# Minibinder replacements against a glutaredoxin family protein

The target is a glutaredoxin family protein from a Planctomycetota bacterium.

Target sequence: MIPQTVAGVLYSRRGCHLCEQAEDLVAVLMPAVVIRDVDAEPATRMRYGDRVPVLEVDGAVVMEGRFDERALAAWLAVRTTTRG

Starting binder: PLEEEIREIARELERRYGRRVGRRFFRRMRLAMRYLDSEEMRELLRRLRELIDRAYEEGESSDEVWELIRELTRDYLAEVMERRRAEEEKKKKR

The predicted pose of the binder on its target:
């Protein structure tokens, strides 16, 4: 079972190939996650601009850079069982 | 059958909007197929065909149609996952 209502933010940038990969995975595995332009605010650009794509859940970075489907699915599975 | 339907829609998107939209559609839908059952996937594709045809009739750009596809897919997947969660909760309470 995929945890489907996990909220969070994916910081992304248009024209970034790694970001497109991350967006595809998040759109399917975590549809409640909001995709945000990392450059829209100076603070997020400063914090994450050189690191995109960055997936943040509950204020913590879950995954960044090259996203791996198996790793993300495994993280979701563990989160589901521990948060009940 | 489902993969061929996805490929057919992707080819139509490629013809209407370019190779990039078609290839990204194919990639995302094939990924979604790993997490949806056949009935759920057919309903998603039915909704997407309607949206794509409407967008084309209305003259939407490739960026606009991709945004619409992305949003519909996200909303539908959230709908499916919420239904599954609700049914799992009912099982726990029995």
């Amino acid at each position: 079972m995929i945890p489907q209502t996990v909220a969070g933010v994916l910081y992304s940038r248009r024209g970034c190939h790694l970001c497109e990969q991350a967006e595809d995975l998040v759109a399917v595995l975590m549809p409640a996650v909001v995709i945000r332009d990392v450059d829209a605010e100076p603070a997020t650009r400063m914090r994450y601009g050189d690191r995109v794509p960055v997936l943040e859940v509950d204020g913590a970075v879950v995954m960044e850079g090259r996203f791996d489907e198996r790793a993300l699915a495994a993280w979701l599975a563990v989160r589901t069982t521990t948060r009940g | 059958p489902l993969e061929e339907e996805i490929r057919e829609i992707a080819r139509e998107l490629e013809r209407r909007y370019g190779r990039r939209v078609g290839r990204r559609f194919f990639r995302r839908m094939r990924l979604a197929m790993r997490y949806l059952d056949s009935e759920e996937m057919r309903e998603l594709l039915r909704r997407l065909r309607e949206l794509i045809d409407r967008a084309y009739e209305e003259g939407e750009s490739s960026d606009e149609v991709w945004e619409l596809i992305r949003e519909l897919t996200r909303d539908y997947l959230a709908e499916v996952m919420e239904r599954r969660r609700a049914e799992e909760e009912k099982k726990k309470k029995r």

All structures and binding effects described here are computed, not measured.

## Helices 2 and 4 of the binder

Adding R24W+R34S to the starting binder should make binding much weaker. Binder R24 forms salt bridges with target E23 and D24 and lies against E20, while binder R34 pairs with target E69. Neither tryptophan nor serine can supply a positive charge, which may explain why the mutant has no reliable docked structure.

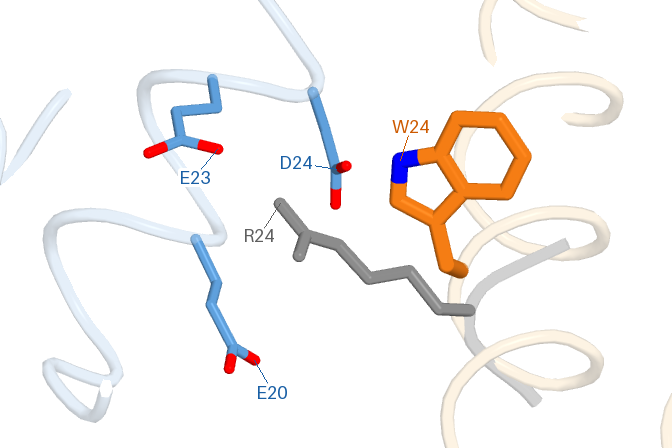
R24W beside target E20, E23 and D24, with the old side chain gray, the new one orange and target residues blue. Each close-up shows one of several predicted models, with close polar atoms joined by dashes; the description keeps to bonds found in a majority of the models.

In the L31F+L77Y mutant, predicted recognition of the target is poorer than in the running best, still the starting design. At binder position 31, phenylalanine keeps target L25 but trades V28 for D24. At 77, tyrosine keeps target V28 but trades P31 for A27. The binder shifts, gaining a salt bridge from its R70 to target E23 but losing those from its R20 to E20 and its R24 to E23. The rings may be too bulky for the original fit.

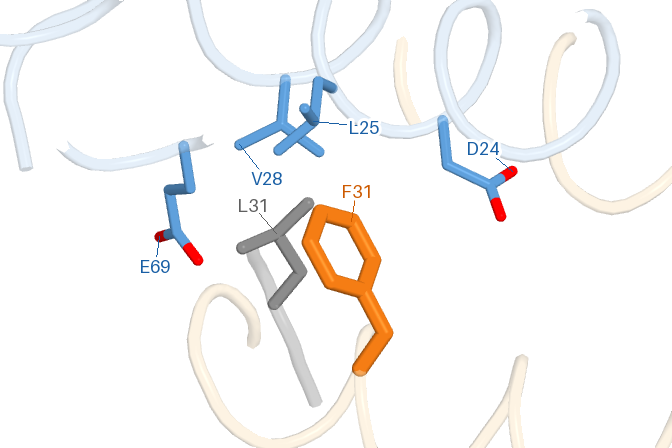
L31F with target D24, L25, V28 and E69.

The computed binding outcome for R70F+E82N, with the running best as the point of comparison, is a wash. Binder R70 only grazes target I35, whereas phenylalanine rests on both A27 and I35. Binder position 82 stays marginal, brushing target Q4 instead of T5. The extra nonpolar contact brings no evident benefit, and the pair is not kept.

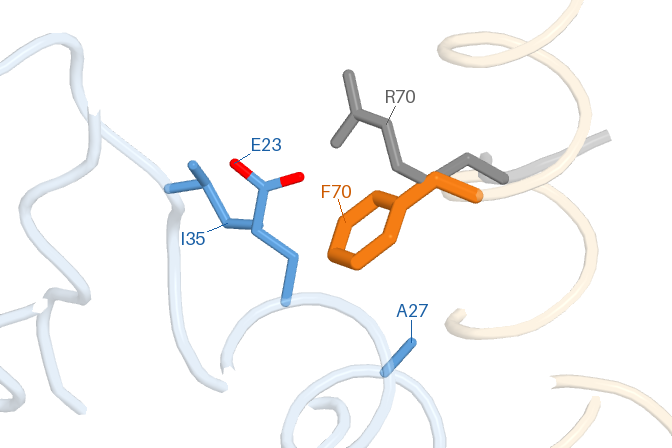
R70F with target E23, A27 and I35.

## Around target V28 and P31

Following E39G+L77M, the complex with the target is predicted to be more stable, and this mutant becomes the running best. Binder M77 retains the leucine's contacts with target V28 and P31 and also reaches P3, as binder Y35 and M81 now do. A long, flexible side chain plausibly suits this nonpolar surface. Binder position 39 has no lasting target contact before or after, but its contribution cannot be separated.

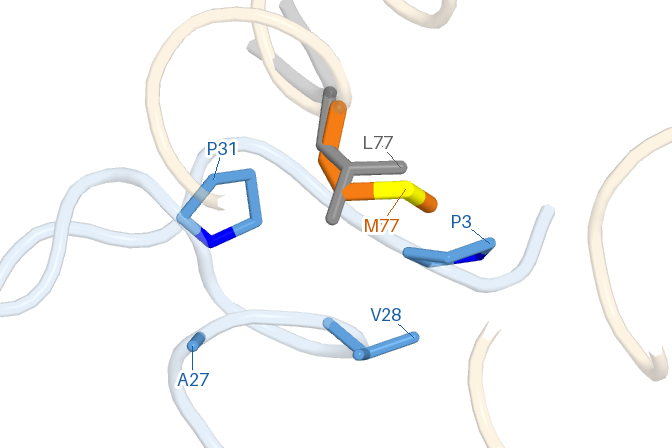
L77M with target P3, A27, V28 and P31.

Adding L31Y+M77A should make binding much weaker. Binder L31 sits against target L25, V28, L29 and E69, and binder M77 covers P3, V28 and P31. The mutant cannot be placed on the target with confidence. Crowding by tyrosine and a gap left by alanine are both plausible causes.

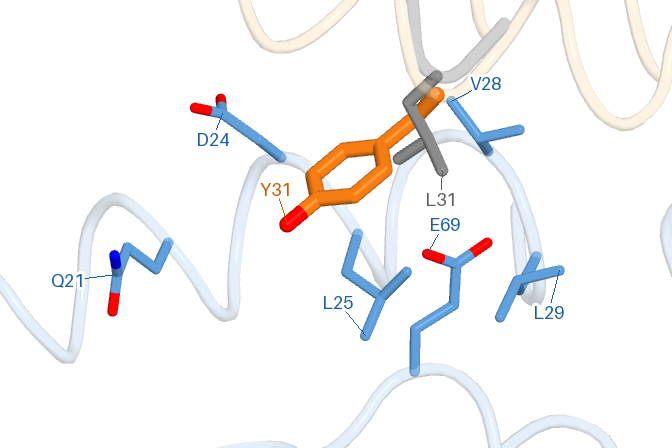
L31Y with target Q21, D24, L25, V28, L29 and E69.

In the R28L+M81Q mutant, predicted recognition is greatly improved over the running best, and both replacements are carried forward. Binder L28 still lies against target D24 but gives up the arginine's salt bridge, and binder position 81 moves from target P3 to P31. Elsewhere, binder R24 gains a salt bridge to target E20 and binder R70 settles on A27, while binder Y35 leaves I2 and P3. The gain may reflect better seating of the whole interface, and neither replacement can be credited alone.

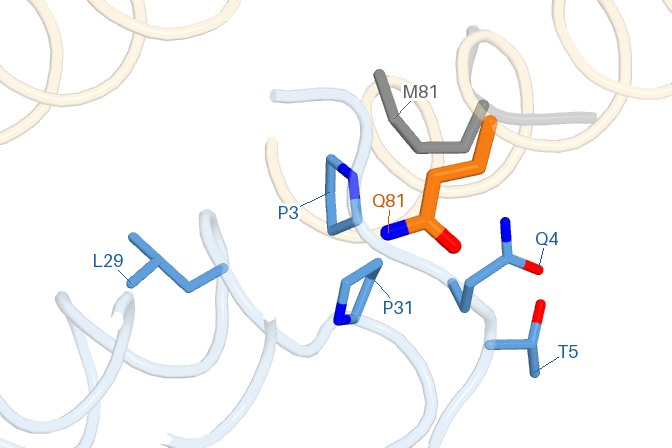
M81Q with target P3, Q4, T5, L29 and P31.

## Charged positions on the binder

The expected binding outcome for E60L+E71Q, relative to the running best, is essentially a wash. Binder position 60, in a loop, and position 71, in helix 4, make no persistent target contact in either form. Their negative charges appear dispensable, and the mutant is set aside.

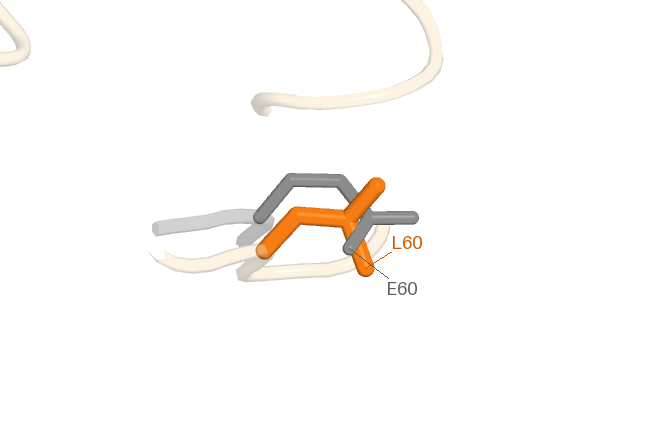
E60L, with no target residue near enough to be drawn.

Following R24E+R74E, the modelled complex is far less stable. In the running best, binder R24 pairs with target E20, E23 and D24 and hydrogen-bonds to the E20 backbone. Binder R74 lies across target A27 and P31 and hydrogen-bonds to the P31 backbone. Glutamate would face like charges at 24 and could not donate the hydrogen bond at 74. No dependable binding arrangement emerges.

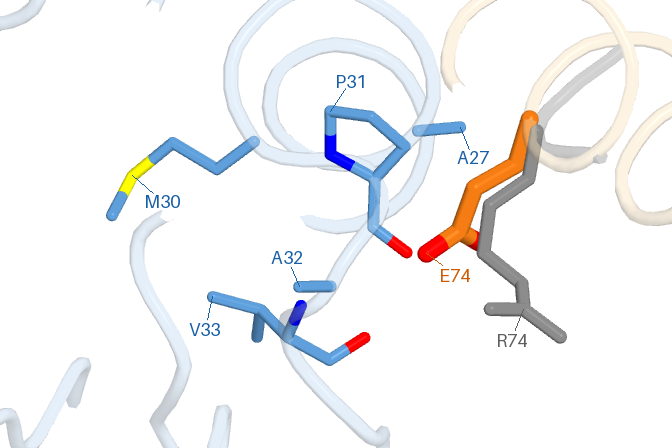
R74E, overlaid on the earlier design's pose, with target A27, M30, P31, A32 and V33.

Adding R24N+R84L should also make binding much weaker, again leaving the binder's placement uncertain. Binder R84 has no stable target contact, so R24N is the likelier cause. Asparagine is polar but short and uncharged, and its result fits those with tryptophan and glutamate: the target's acidic cluster seems to need a long, positive partner.

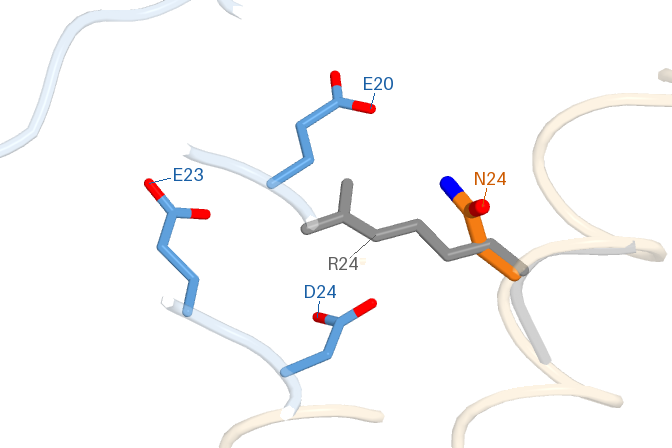
R24N, overlaid on the earlier design's pose, with target E20, E23 and D24.

In the M77R+R84Y mutant, predicted recognition is about equal to that of the running best. Binder R77 preserves the methionine's contacts with target V28 and P31 and adds a hydrogen bond to the V28 backbone. Its long aliphatic stem probably stands in for methionine. Binder position 84 remains unengaged, and neither replacement is retained.

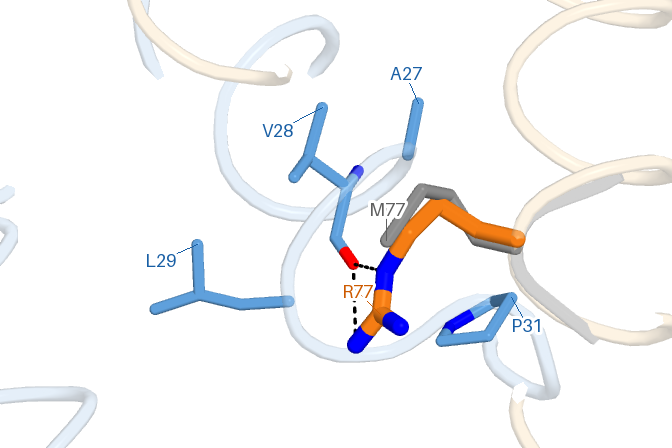
M77R with target A27, V28, L29 and P31.

The computed binding outcome for R34E+E88I, compared with the running best, is close to a wash. Binder position 34 exchanges its salt bridge with target E69 for a nearby like charge, while position 88, previously uninvolved, meets target I2 and P3 as isoleucine. Either the salt bridge matters little or the new nonpolar contact offsets its loss. The running best is unchanged.

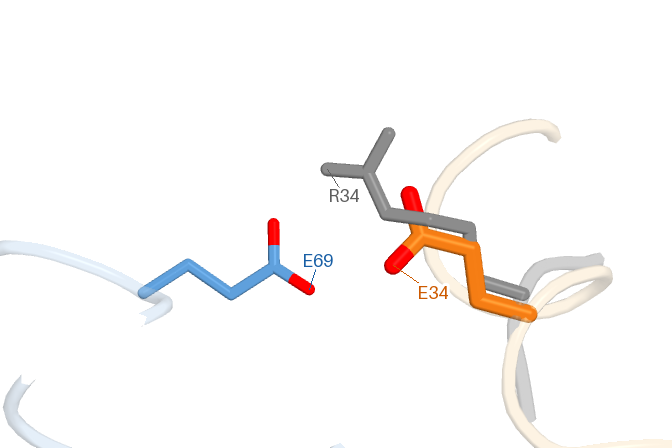
R34E with target E69.

## Binder position 31 and helix 4

Following L31I+R84Q, the complex is predicted to be about equally stable, and the pair is not adopted. Binder I31 keeps target L25 and V28 but lacks the leucine's reach to L29 and E69, while binder position 84 stays out of contact. An aliphatic side chain of the same size appears sufficient at 31.

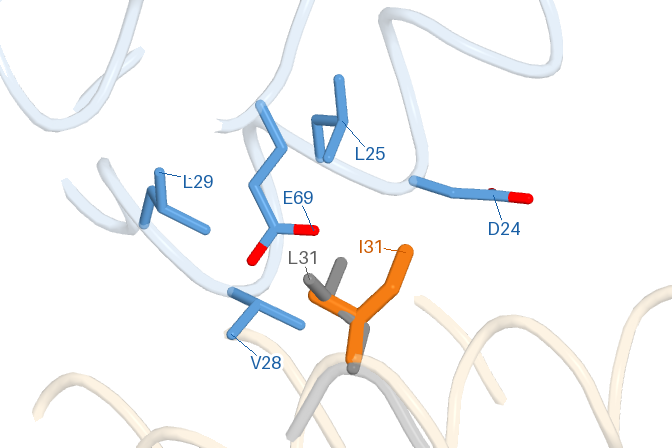
L31I with target D24, L25, V28, L29 and E69.

Adding L48M+R74M should make binding much weaker. Binder position 48, in helix 3, has no regular contact with the target either way. Binder M74 merely skims target V28, without the arginine's contacts with A27 and P31 or its backbone hydrogen bond. The binder shifts, so that its R23 pairs with target E20 in place of its R24, and its L28 leaves D24. R74 probably helps position the binder, although an internal effect of L48M is possible.

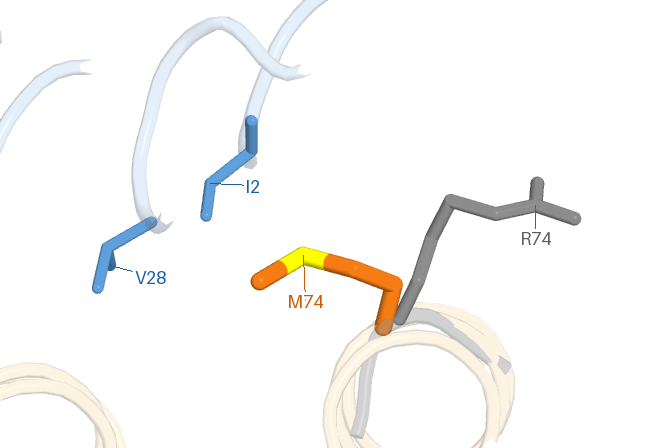
R74M with target I2 and V28, the old binder overlaid on the new pose.

In the S62P+R84H mutant, predicted recognition roughly matches that of the running best, which stays in place. Neither binder position holds a contact with the target before or after. Proline is probably tolerated because 62 lies at the start of helix 4, where it disturbs backbone hydrogen bonding least.

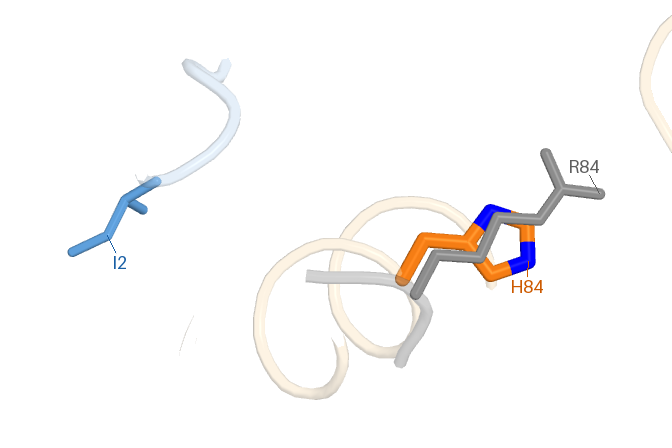
R84H with target I2.

The expected binding outcome for L31Y+R84S, against the running best, is a loss. Binder Y31 contacts target L25, V28 and E69 but no longer L29. Binder position 84 remains unengaged and has tolerated several other residues, which points to the tyrosine. As with phenylalanine earlier, a ring seems to fit less well than leucine. The milder loss than with L31Y+M77A suggests that alanine contributed there, although the parent designs differ.

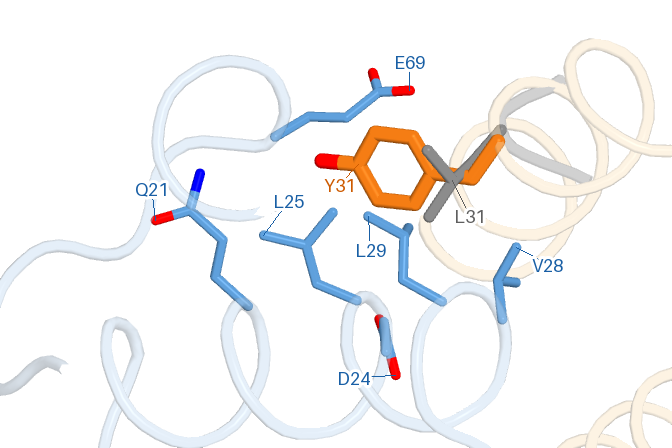
L31Y with target Q21, D24, L25, V28, L29 and E69.

Following R70L+R74W, the modelled complex is far less stable. In the running best, binder R70 lies on target E23 and A27 and forms a salt bridge with E23. The mutant docks differently, with binder L70 on target P31 and binder W74 on T5 and P31. The hydrogen bond from position 74 to the target backbone is again absent, and nonpolar contact does not appear to compensate.

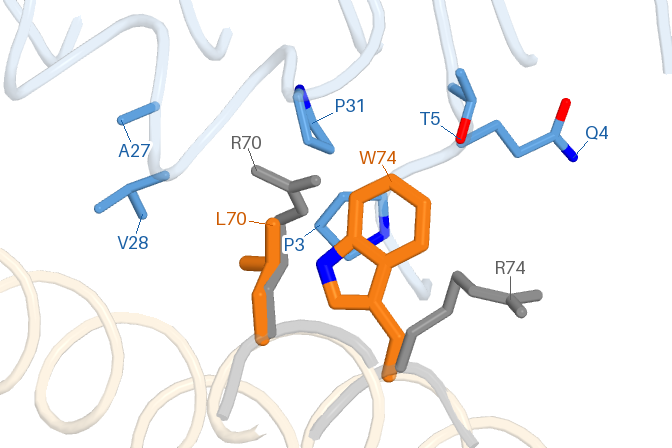
R70L+R74W with target P3, Q4, T5, A27, V28 and P31, the old binder overlaid on the new pose.

Adding R70M+R84H should make binding little different, and the pair is not kept. Binder M70 still lies on target E23 and A27, without the salt bridge, and binder H84 makes no sustained contact. The charge at 70 therefore seems optional, which implicates R74W in the preceding loss.

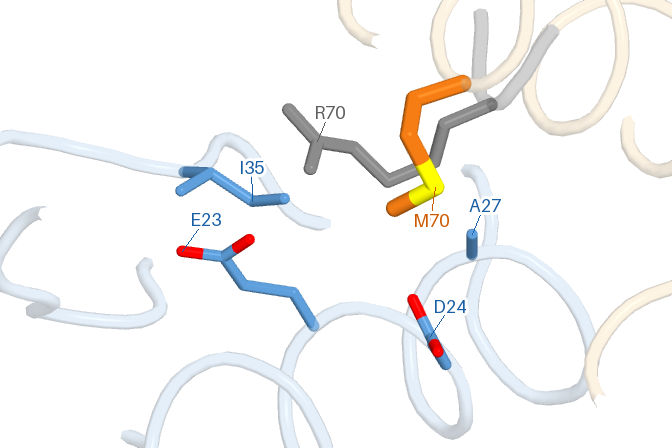
R70M with target E23, D24, A27 and I35.

## The complete interface

The best design carries R28L+E39G+L77M+M81Q. It is predicted to bind far better than the starting binder, with a confidently modelled interface.

Final binder: PLEEEIREIARELERRYGRRVGRRFFRLMRLAMRYLDSGEMRELLRRLRELIDRAYEEGESSDEVWELIRELTRDYMAEVQERRRAEEEKKKKR

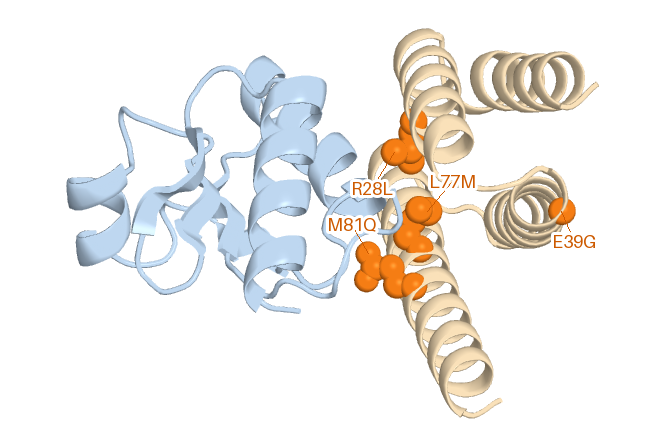
The final complex, with the target pale blue, the binder pale orange and side chains that differ from the start as orange spheres.

The predictions favor arginine at binder position 24, facing target E20, E23 and D24, and at 74, on target A27 and the P31 backbone. Between these anchors and target E69, they favor leucine or isoleucine at binder 31, against target L25 and V28, and a long, flexible side chain such as methionine or arginine at binder 77, over V28 and P31. Binder L28 and Q81 are favored as a pair. Binder Y35, which covers target M1, V28 and L29 and hydrogen-bonds to E69, and binder A78, on target P31, complete the surface but remain untested.

Binder positions 70 and 84 appear permissive, as may 34, although its charge reversal is tolerated only in a mutant that also carries E88I. The changes the predictions disfavor are removing either anchoring arginine, placing an aromatic ring at 31 and, less certainly, putting alanine or tyrosine at 77.